# Nanobody substitutions at a strand and helix of ribosomal protein eS24

The site on small ribosomal subunit protein eS24 from unclassified Theionarchaea poses a mixed chemical problem: isoleucines and leucines lie among charged and polar side chains, where a β-strand runs near the end of a helix. A binder must cover the nonpolar surface while accommodating the polar groups around it. All structures and changes in binding described here come from computation, not measurement.

Target sequence: MTTQDRNLFKPNLQTERMEIQIIEEKDNPLLERKEIQLRVIQDAGSPKISDLRKKIAAQLSLDENLFVVQRVYAEYGMNESRCVLKIYNTEERLKAVEAVHVLRKNGLVEVSDESS

Starting nanobody: QVQLVETGGGLVQAGGSLRLSCAASGRTSDRFITAWFRQAPGTEREFVALINLVDRPKYADSVKGRFVISRDNDKNMAYLQMNSLKSEDTAIYYCGAIVTARDLPPYSPEAYNYWGQGTQVTVSS

Backbone model:
């Protein structure tokens, strides 16, 4: 019991969990948003943006319709990445400012594939 | 290393009001989740209110409509305005902060990285 039971990158170090460290915050009054730098520490590779969004909303008590998150970079060989969290006052402002590809990656545009 | 100090507790008659303050000091940066919890004798620490990174509040159902949490980021102060106080609100009130979020919900006291020493609120009938 065997190498399957010995998943070294999933052992119960604190590494089964995602930690989100709040590093730095800036208001962006021109775009009417708050920009927060996050360090995301995880064990099993980079999480999907959709999973990260759910944890951010739940653990930081934020409305999913009022923010986007974007990964800035991941450190080579490290279990952490840097993300920017952009929080808006209204959904209308968020959708007016953010590019469509960012909205789509964050699941904030209904992707309707009605051709299927 | 955030240090939190609560003030403003005291004795008040039912139906009255109190305002609690939480002063934060230590690290120069900057934003964190701030919350109030309370603990009555013989009970576990229970969630009262939080204010998130964009100054939006969330409340326990038992205090919704009576308590107002707010924050002055320039002064590193958080406040809990408590109105229409009831005897059931008697407790030690604690200010807490989340700087590093883990896989724990913010209404759980285990989610908080730092705590103050508490301030007593006593509501007499």
């Amino acid at each position: 019991m065997t190498t399957q039971d010995r998943n070294l990158f999933k052992p119960n170090l604190q590494t089964e969990r995602m930690e989100i460290q709040i590093i730095e915050e800036k208001d962006n009054p021109l775009l009417e948003r708050k920009e927060i730098q996050l360090r995301v520490i995880q064990d099993a590779g980079s999480p999907k943006i959709s999973d990260l969004r759910k944890k951010i909303a739940a653990q930081l008590s934020l409305d999913e319709n009022l923010f986007v998150v974007q990964r800035v970079y991941a450190e080579y060989g490290m279990n952490e990445s840097r993300c920017v969290l952009k929080i808006y006052n209204t959904e209308e402002r968020l959708k007016a400012v953010e590019a469509v590809h960012v909205l789509r990656k964050n699941g904030l545009v209904e992707v309707s594939d009605e051709s299927s | 290393q955030v240090q939190l100090v609560e003030t403003g507790g005291g004795l008040v008659q039912a139906g009255g009001s109190l305002r609690l303050s939480c002063a934060a000091s230590g690290r120069t940066s900057d934003r964190f989740i701030t919350a109030w919890f309370r603990q009555a004798p013989g009970t576990e620490r229970e969630f009262v209110a939080l204010i998130n990174l964009v100054d939006r509040p969330k409340y326990a159902d038992s205090v919704k409509g009576r308590f107002v949490i707010s924050r002055d980021n320039d002064k590193n102060m958080a406040y809990l305005q408590m109105n229409s106080l009831k005897s059931e609100d008697t407790a030690i009130y604690y200010c807490g902060a989340i700087v590093t979020a883990r896989d724990l919900p913010p209404y759980s006291p285990e989610a908080y990285n730092y705590w103050g020493q508490g301030t007593q609120v006593t509501v007499s009938s």

Numbering is sequential along each chain. Residues belong to the nanobody unless labelled as the target's, and the baseline is the best design so far.

## 1. A101L/P106N

Swapped into the starting design, A101L/P106N impairs predicted binding. In CDR3, L101 keeps alanine's backbone hydrogen bond with target I20 and extends its packing from target Q59 to I20, I22, I56 and L60. N106 replaces packing on target Q59 with hydrogen bonds to its backbone and to S61. However, L50, L53 and D103 lose contacts, suggesting that the local gains disturb the wider fit.

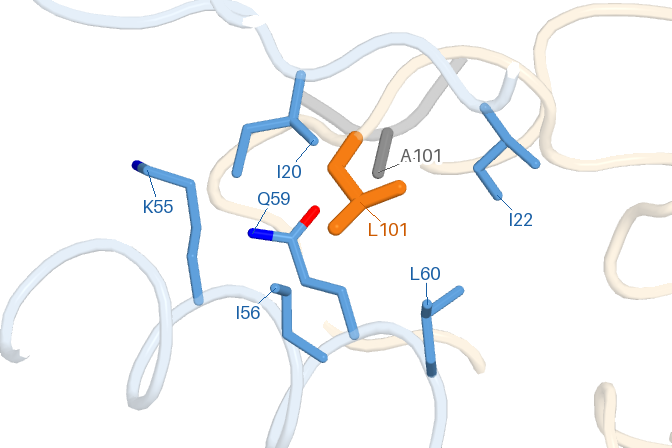
A101L beside target I20, I22, Q59 and L60, with the old side chain gray, the new one orange and target residues blue. Each close-up shows one of several predicted models, with close polar atoms joined by dashes; the text follows the consensus of the predictions, so the two can differ.

## 2. S29W/D103Y

S29W/D103Y pushes predicted binding downward. CDR1 position 29 has no steady contact before or after. Y103 still packs on target K55 but lacks aspartate's salt bridge to it and hydrogen bonds to target M18 and Q59. F32 gains packing on the target strand while R31 loses its salt bridge to target E25, so the cause is ambiguous.

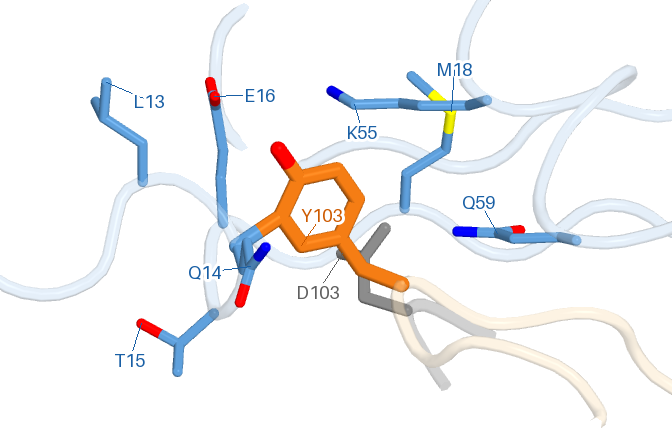
D103Y with target M18, K55 and Q59.

## 3. I98W/T100W

Compared with the baseline, the I98W/T100W mutant shows a large loss of predicted affinity. In CDR3, I98 grazes target I22 and Q59, and T100 packs on target E19 and Q21. The mutant cannot be placed reliably, perhaps because two indole rings crowd the strand.

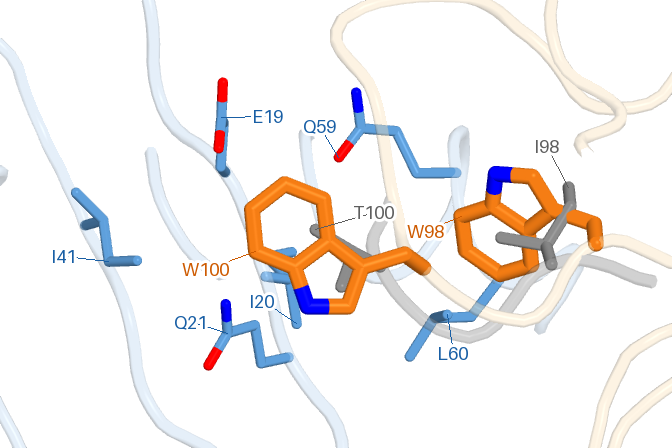
T100W and I98W with target E19, Q21, Q59 and L60.

## 4. L50Y/A101L

Introducing L50Y/A101L severely impairs modelled binding. CDR2 position 50 goes from packing on target S61 to brushing it. L101 keeps its backbone bond but packs on target I20 instead of Q59, and N52 loses target L62. Both A101L mutants fare poorly, although neither isolates that substitution.

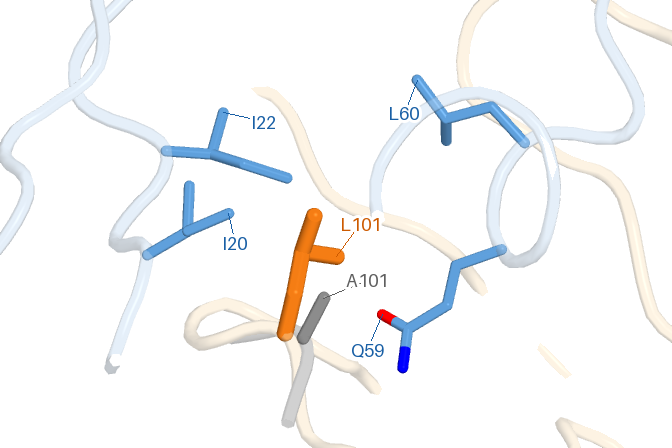
A101L with target I20, I22, Q59 and L60.

## 5. L50H/L104F

L50H/L104F moves predicted binding upward. H50 only skims target S61, on which leucine packs, and F104 in CDR3 has the same marginal contact with target Q59 as its predecessor. N52 loses its packing on target L62. These contacts do not explain the gain. Both substitutions enter the baseline.

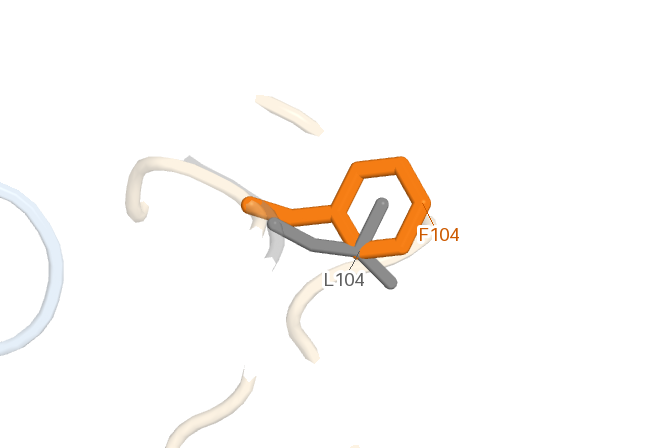
L104F, with no target residue close enough to be drawn.

## 6. V54E

Relative to the new baseline, V54E shows a large loss of computed affinity. In CDR2, valine packs on target K34 and I87, whereas glutamate packs on target L62 and I87 and forms no salt bridge with the lysine. The likely cost is removing water from a carboxylate in nonpolar surroundings.

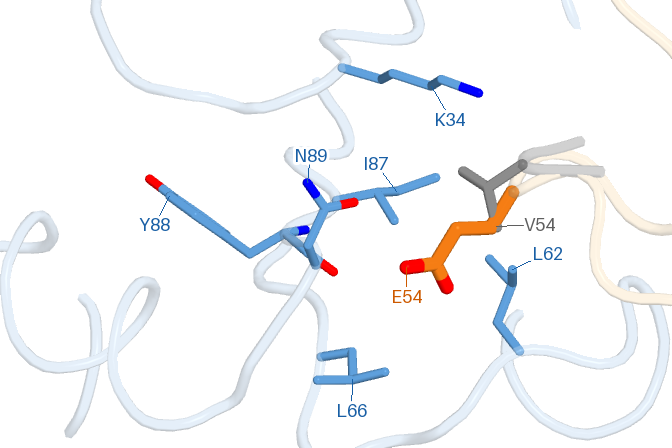
V54E with target K34, L62 and I87.

## 7. I33P

Placed in the baseline, I33P leaves predicted binding about the same. This CDR1 position trades packing on target L60 for packing on I22, while R56 and P106 lose contacts. One nonpolar contact apparently replaces another, and I33 is retained.

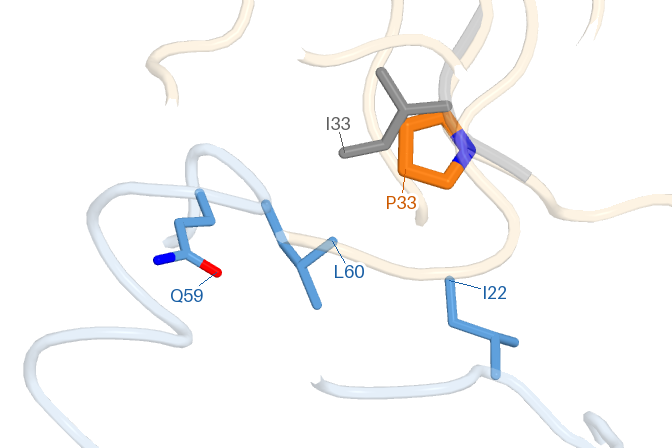
I33P with target I22, Q59 and L60.

## 8. H50Q

H50Q moves modelled binding in neither direction appreciably. Glutamine hydrogen-bonds to target S61, which histidine only skims, but R56 loses its bond to the target N89 backbone and P106 its packing on target Q59. These changes may cancel, and H50 stays.

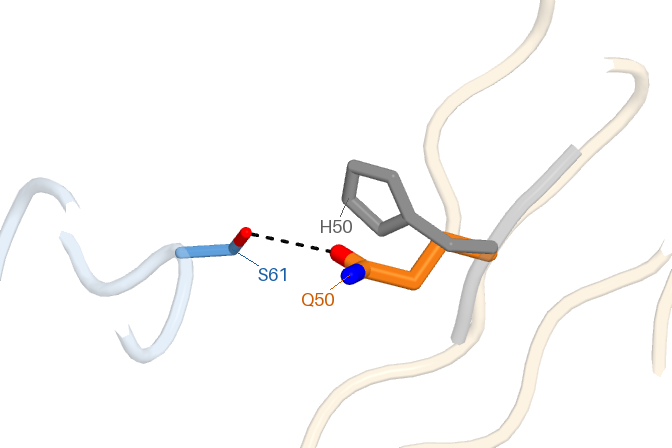
H50Q with target S61.

## 9. V99E

Against the baseline, V99E shows a loss of predicted affinity. Both residues pair with target I22 through the backbone, so the contacts offer no explanation. Glutamate may be less suited than β-branched valine to holding this part of CDR3 in an extended shape.

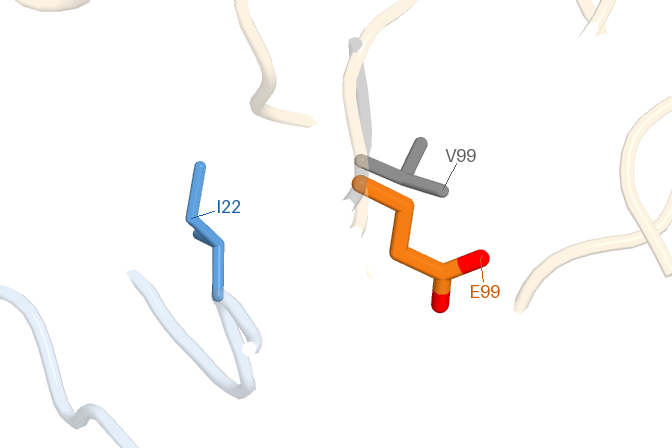
V99E with target I22.

## 10. L53F/K58E

Introducing L53F/K58E greatly weakens predicted binding. In CDR2, L53 packs on target I22 and I36, while K58 lies at the fringe, by target S61. No reliable pose emerges for the mutant. A rigid ring may fit poorly against the isoleucines, but the charge reversal could equally be responsible.

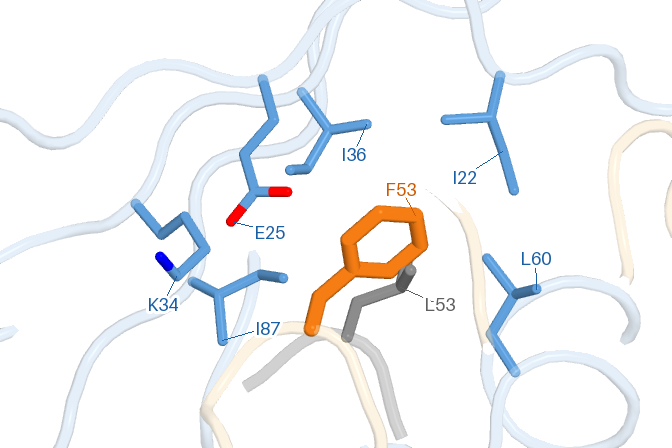
L53F with target I22, K34 and I36.

## 11. D103G

D103G pushes predicted binding upward. It removes the salt bridge to target K55, and the glycine backbone now hydrogen-bonds to target Q59, as R102 loses its own bond there. Glycine's flexibility may let CDR3 settle more comfortably, outweighing an ion pair that competes with water. G103 joins the baseline.

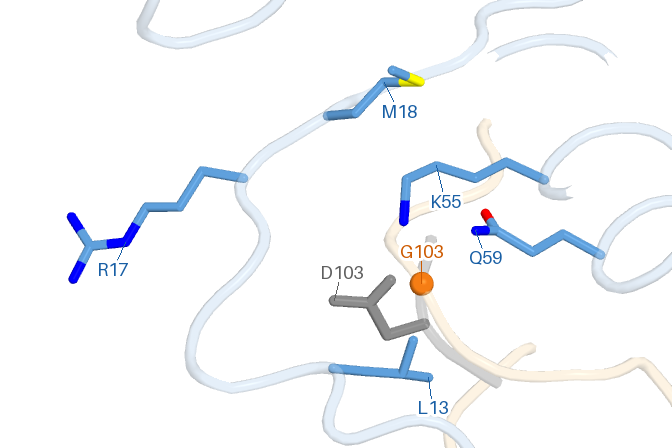
D103G with target M18, K55 and Q59.

## 12. G103S/Y107K

Compared with this baseline, G103S/Y107K shows a steep loss of modelled affinity and has no dependable pose. Serine may restrict the backbone that bonds to target Q59. Y107 has no steady target contact but could support CDR3, so either substitution may contribute.

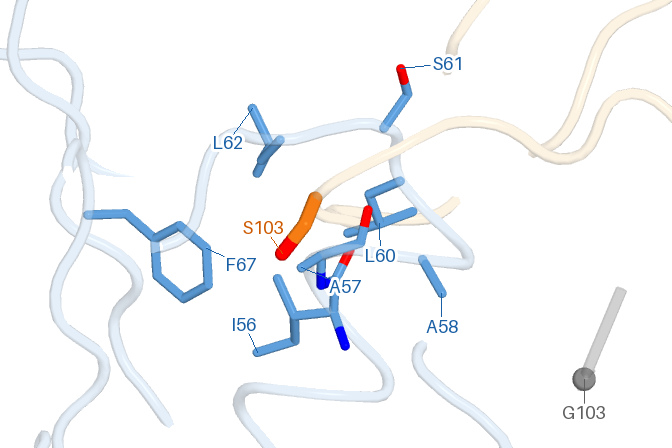
G103S laid onto the baseline pose, near target A58, L60 and S61.

## 13. V99L/P106D

Swapped into the baseline, V99L/P106D severely impairs predicted binding. V99 pairs with the target I22 backbone, and P106 packs on target Q59 and S61. The mutant's placement is uncertain. Losing proline's rigidity, or bringing a negative charge to the end of the target helix, could be costly.

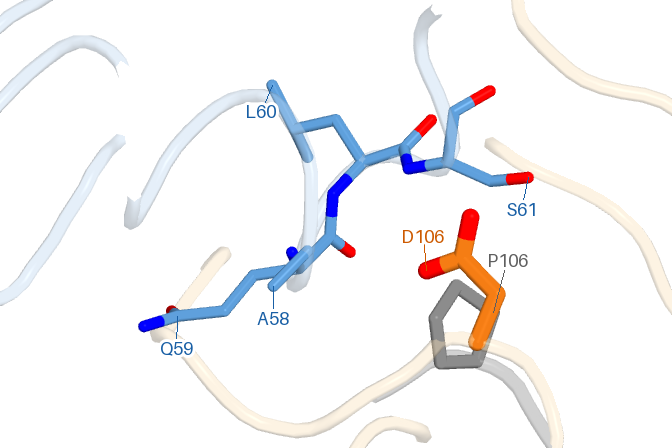
P106D laid onto the baseline pose, near target Q59 and S61.

## 14. R31I/I98L

R31I/I98L shifts computed binding upward. In CDR1, R31 forms a salt bridge with target E25 but sits close to the like charge of target K34; I31 merely grazes target I22. Position 98 stays peripheral, now by target Q59 and L60. F32 gains packing on target I20, Q21 and I22, which may outweigh contacts lost by L53, R56 and V99. Similar F32 packing accompanies the loss in mutant 2, so it is no guarantee. Both substitutions are carried forward.

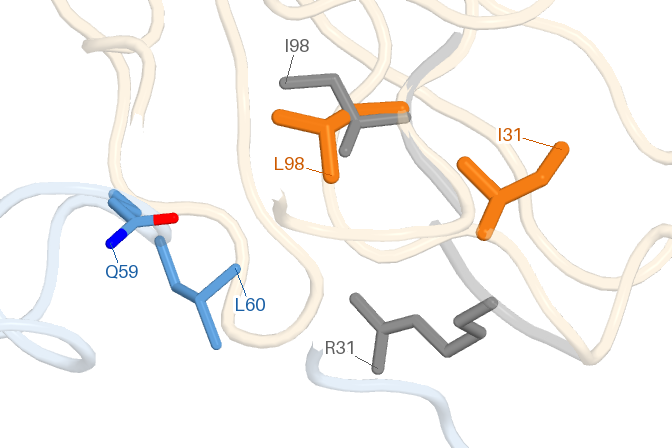
R31I and I98L with target Q59 and L60, the old binder laid onto the new pose.

## 15. F32K/I33Y

Relative to the updated baseline, F32K/I33Y shows a large loss of predicted affinity. F32 covers target I20, Q21, I22, L38 and L60, and I33 also packs on that leucine. The mutant yields no trustworthy pose, plausibly because lysine brings charge to a largely nonpolar patch, though tyrosine's bulk may also matter.

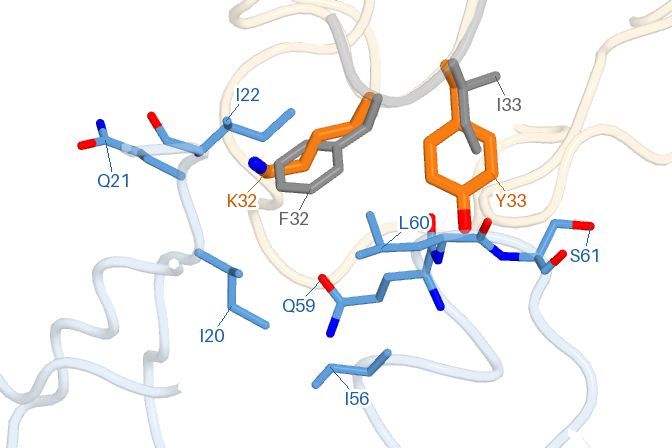
F32K and I33Y laid onto the baseline pose, near target I20, I22 and L60.

## 16. A101D

Introducing A101D sharply impairs predicted binding. Aspartate gains a salt bridge to target K55 and a backbone bond to target R17, but alanine's backbone pairing with target I20 disappears, as do the contacts of T100 with target Q21. The ion pair seems a poor exchange for alignment along the strand.

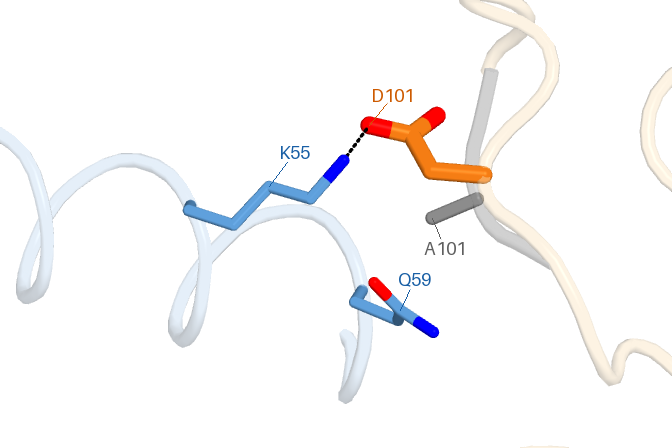
A101D with target K55 and Q59, the old binder laid onto the new pose.

## 17. L98Y/A101I

L98Y/A101I drives modelled binding far downward. The formerly peripheral position 98 now hydrogen-bonds to the target Q59 backbone and packs on L60. I101 adds packing on target I20, I22 and L60 but loses the backbone pairing. The pose shifts, taking F32 off target I20, Q21 and L38 and bringing D30 near the like charge of target E25. The added bulk probably displaces the nanobody.

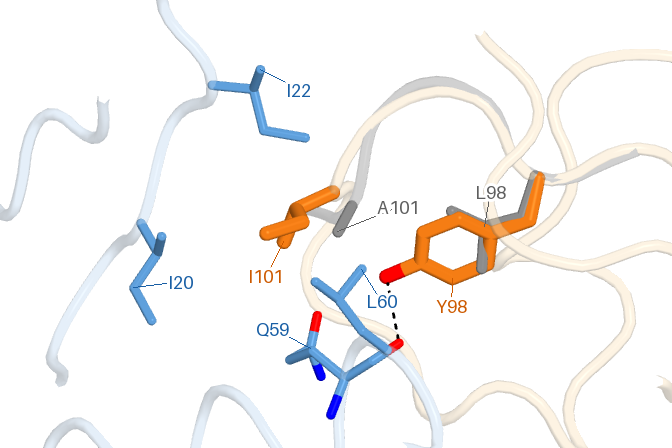
A101I and L98Y with target I20, I22, Q59 and L60, the old binder laid onto the new pose.

## Final design and site preferences

The best design is mutant 14, which carries R31I/L50H/I98L/D103G/L104F. It has a confidently modelled interface and far better predicted binding than the start.

Final sequence: QVQLVETGGGLVQAGGSLRLSCAASGRTSDIFITAWFRQAPGTEREFVAHINLVDRPKYADSVKGRFVISRDNDKNMAYLQMNSLKSEDTAIYYCGALVTARGFPPYSPEAYNYWGQGTQVTVSS

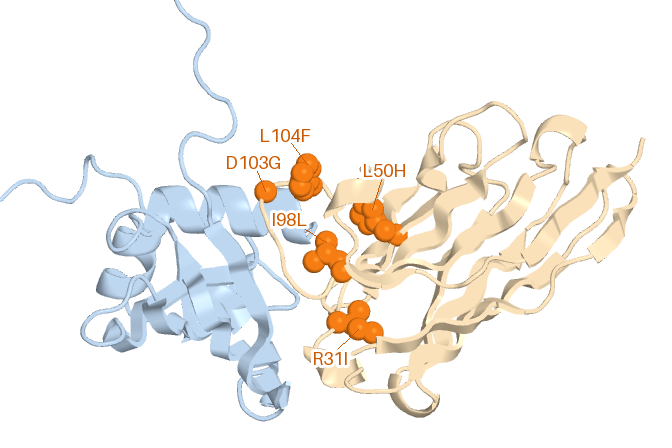
The final complex, with the target pale blue, the nanobody pale orange and side chains that differ from the start as orange spheres.

The predictions favor nonpolar coverage of the target's aliphatic surface: aromatic F32 over target I20, I22, L38 and L60, with compact hydrophobic residues at 33, 53 and 54 against target L60, I36 and I87, respectively. In CDR3, they favor a small A101 paired with the target I20 backbone, glycine at 103, and retention of P106 on target Q59.

Polar contacts complete the interface. T100 hydrogen-bonds to target Q21, R102 forms a salt bridge with target E19, and N52 and R56 bond to the backbone at target S61, although none of these is tested by a single substitution. Position 50 accepts histidine or glutamine.

The predictions disfavor acidic residues at 54, 99 and 101 and, less certainly because the substitutions come in pairs, added bulk at 98, 100 and 101. Extra contacts or salt bridges are best avoided when they cost the backbone pairing with the target strand or the coverage of its nonpolar surface.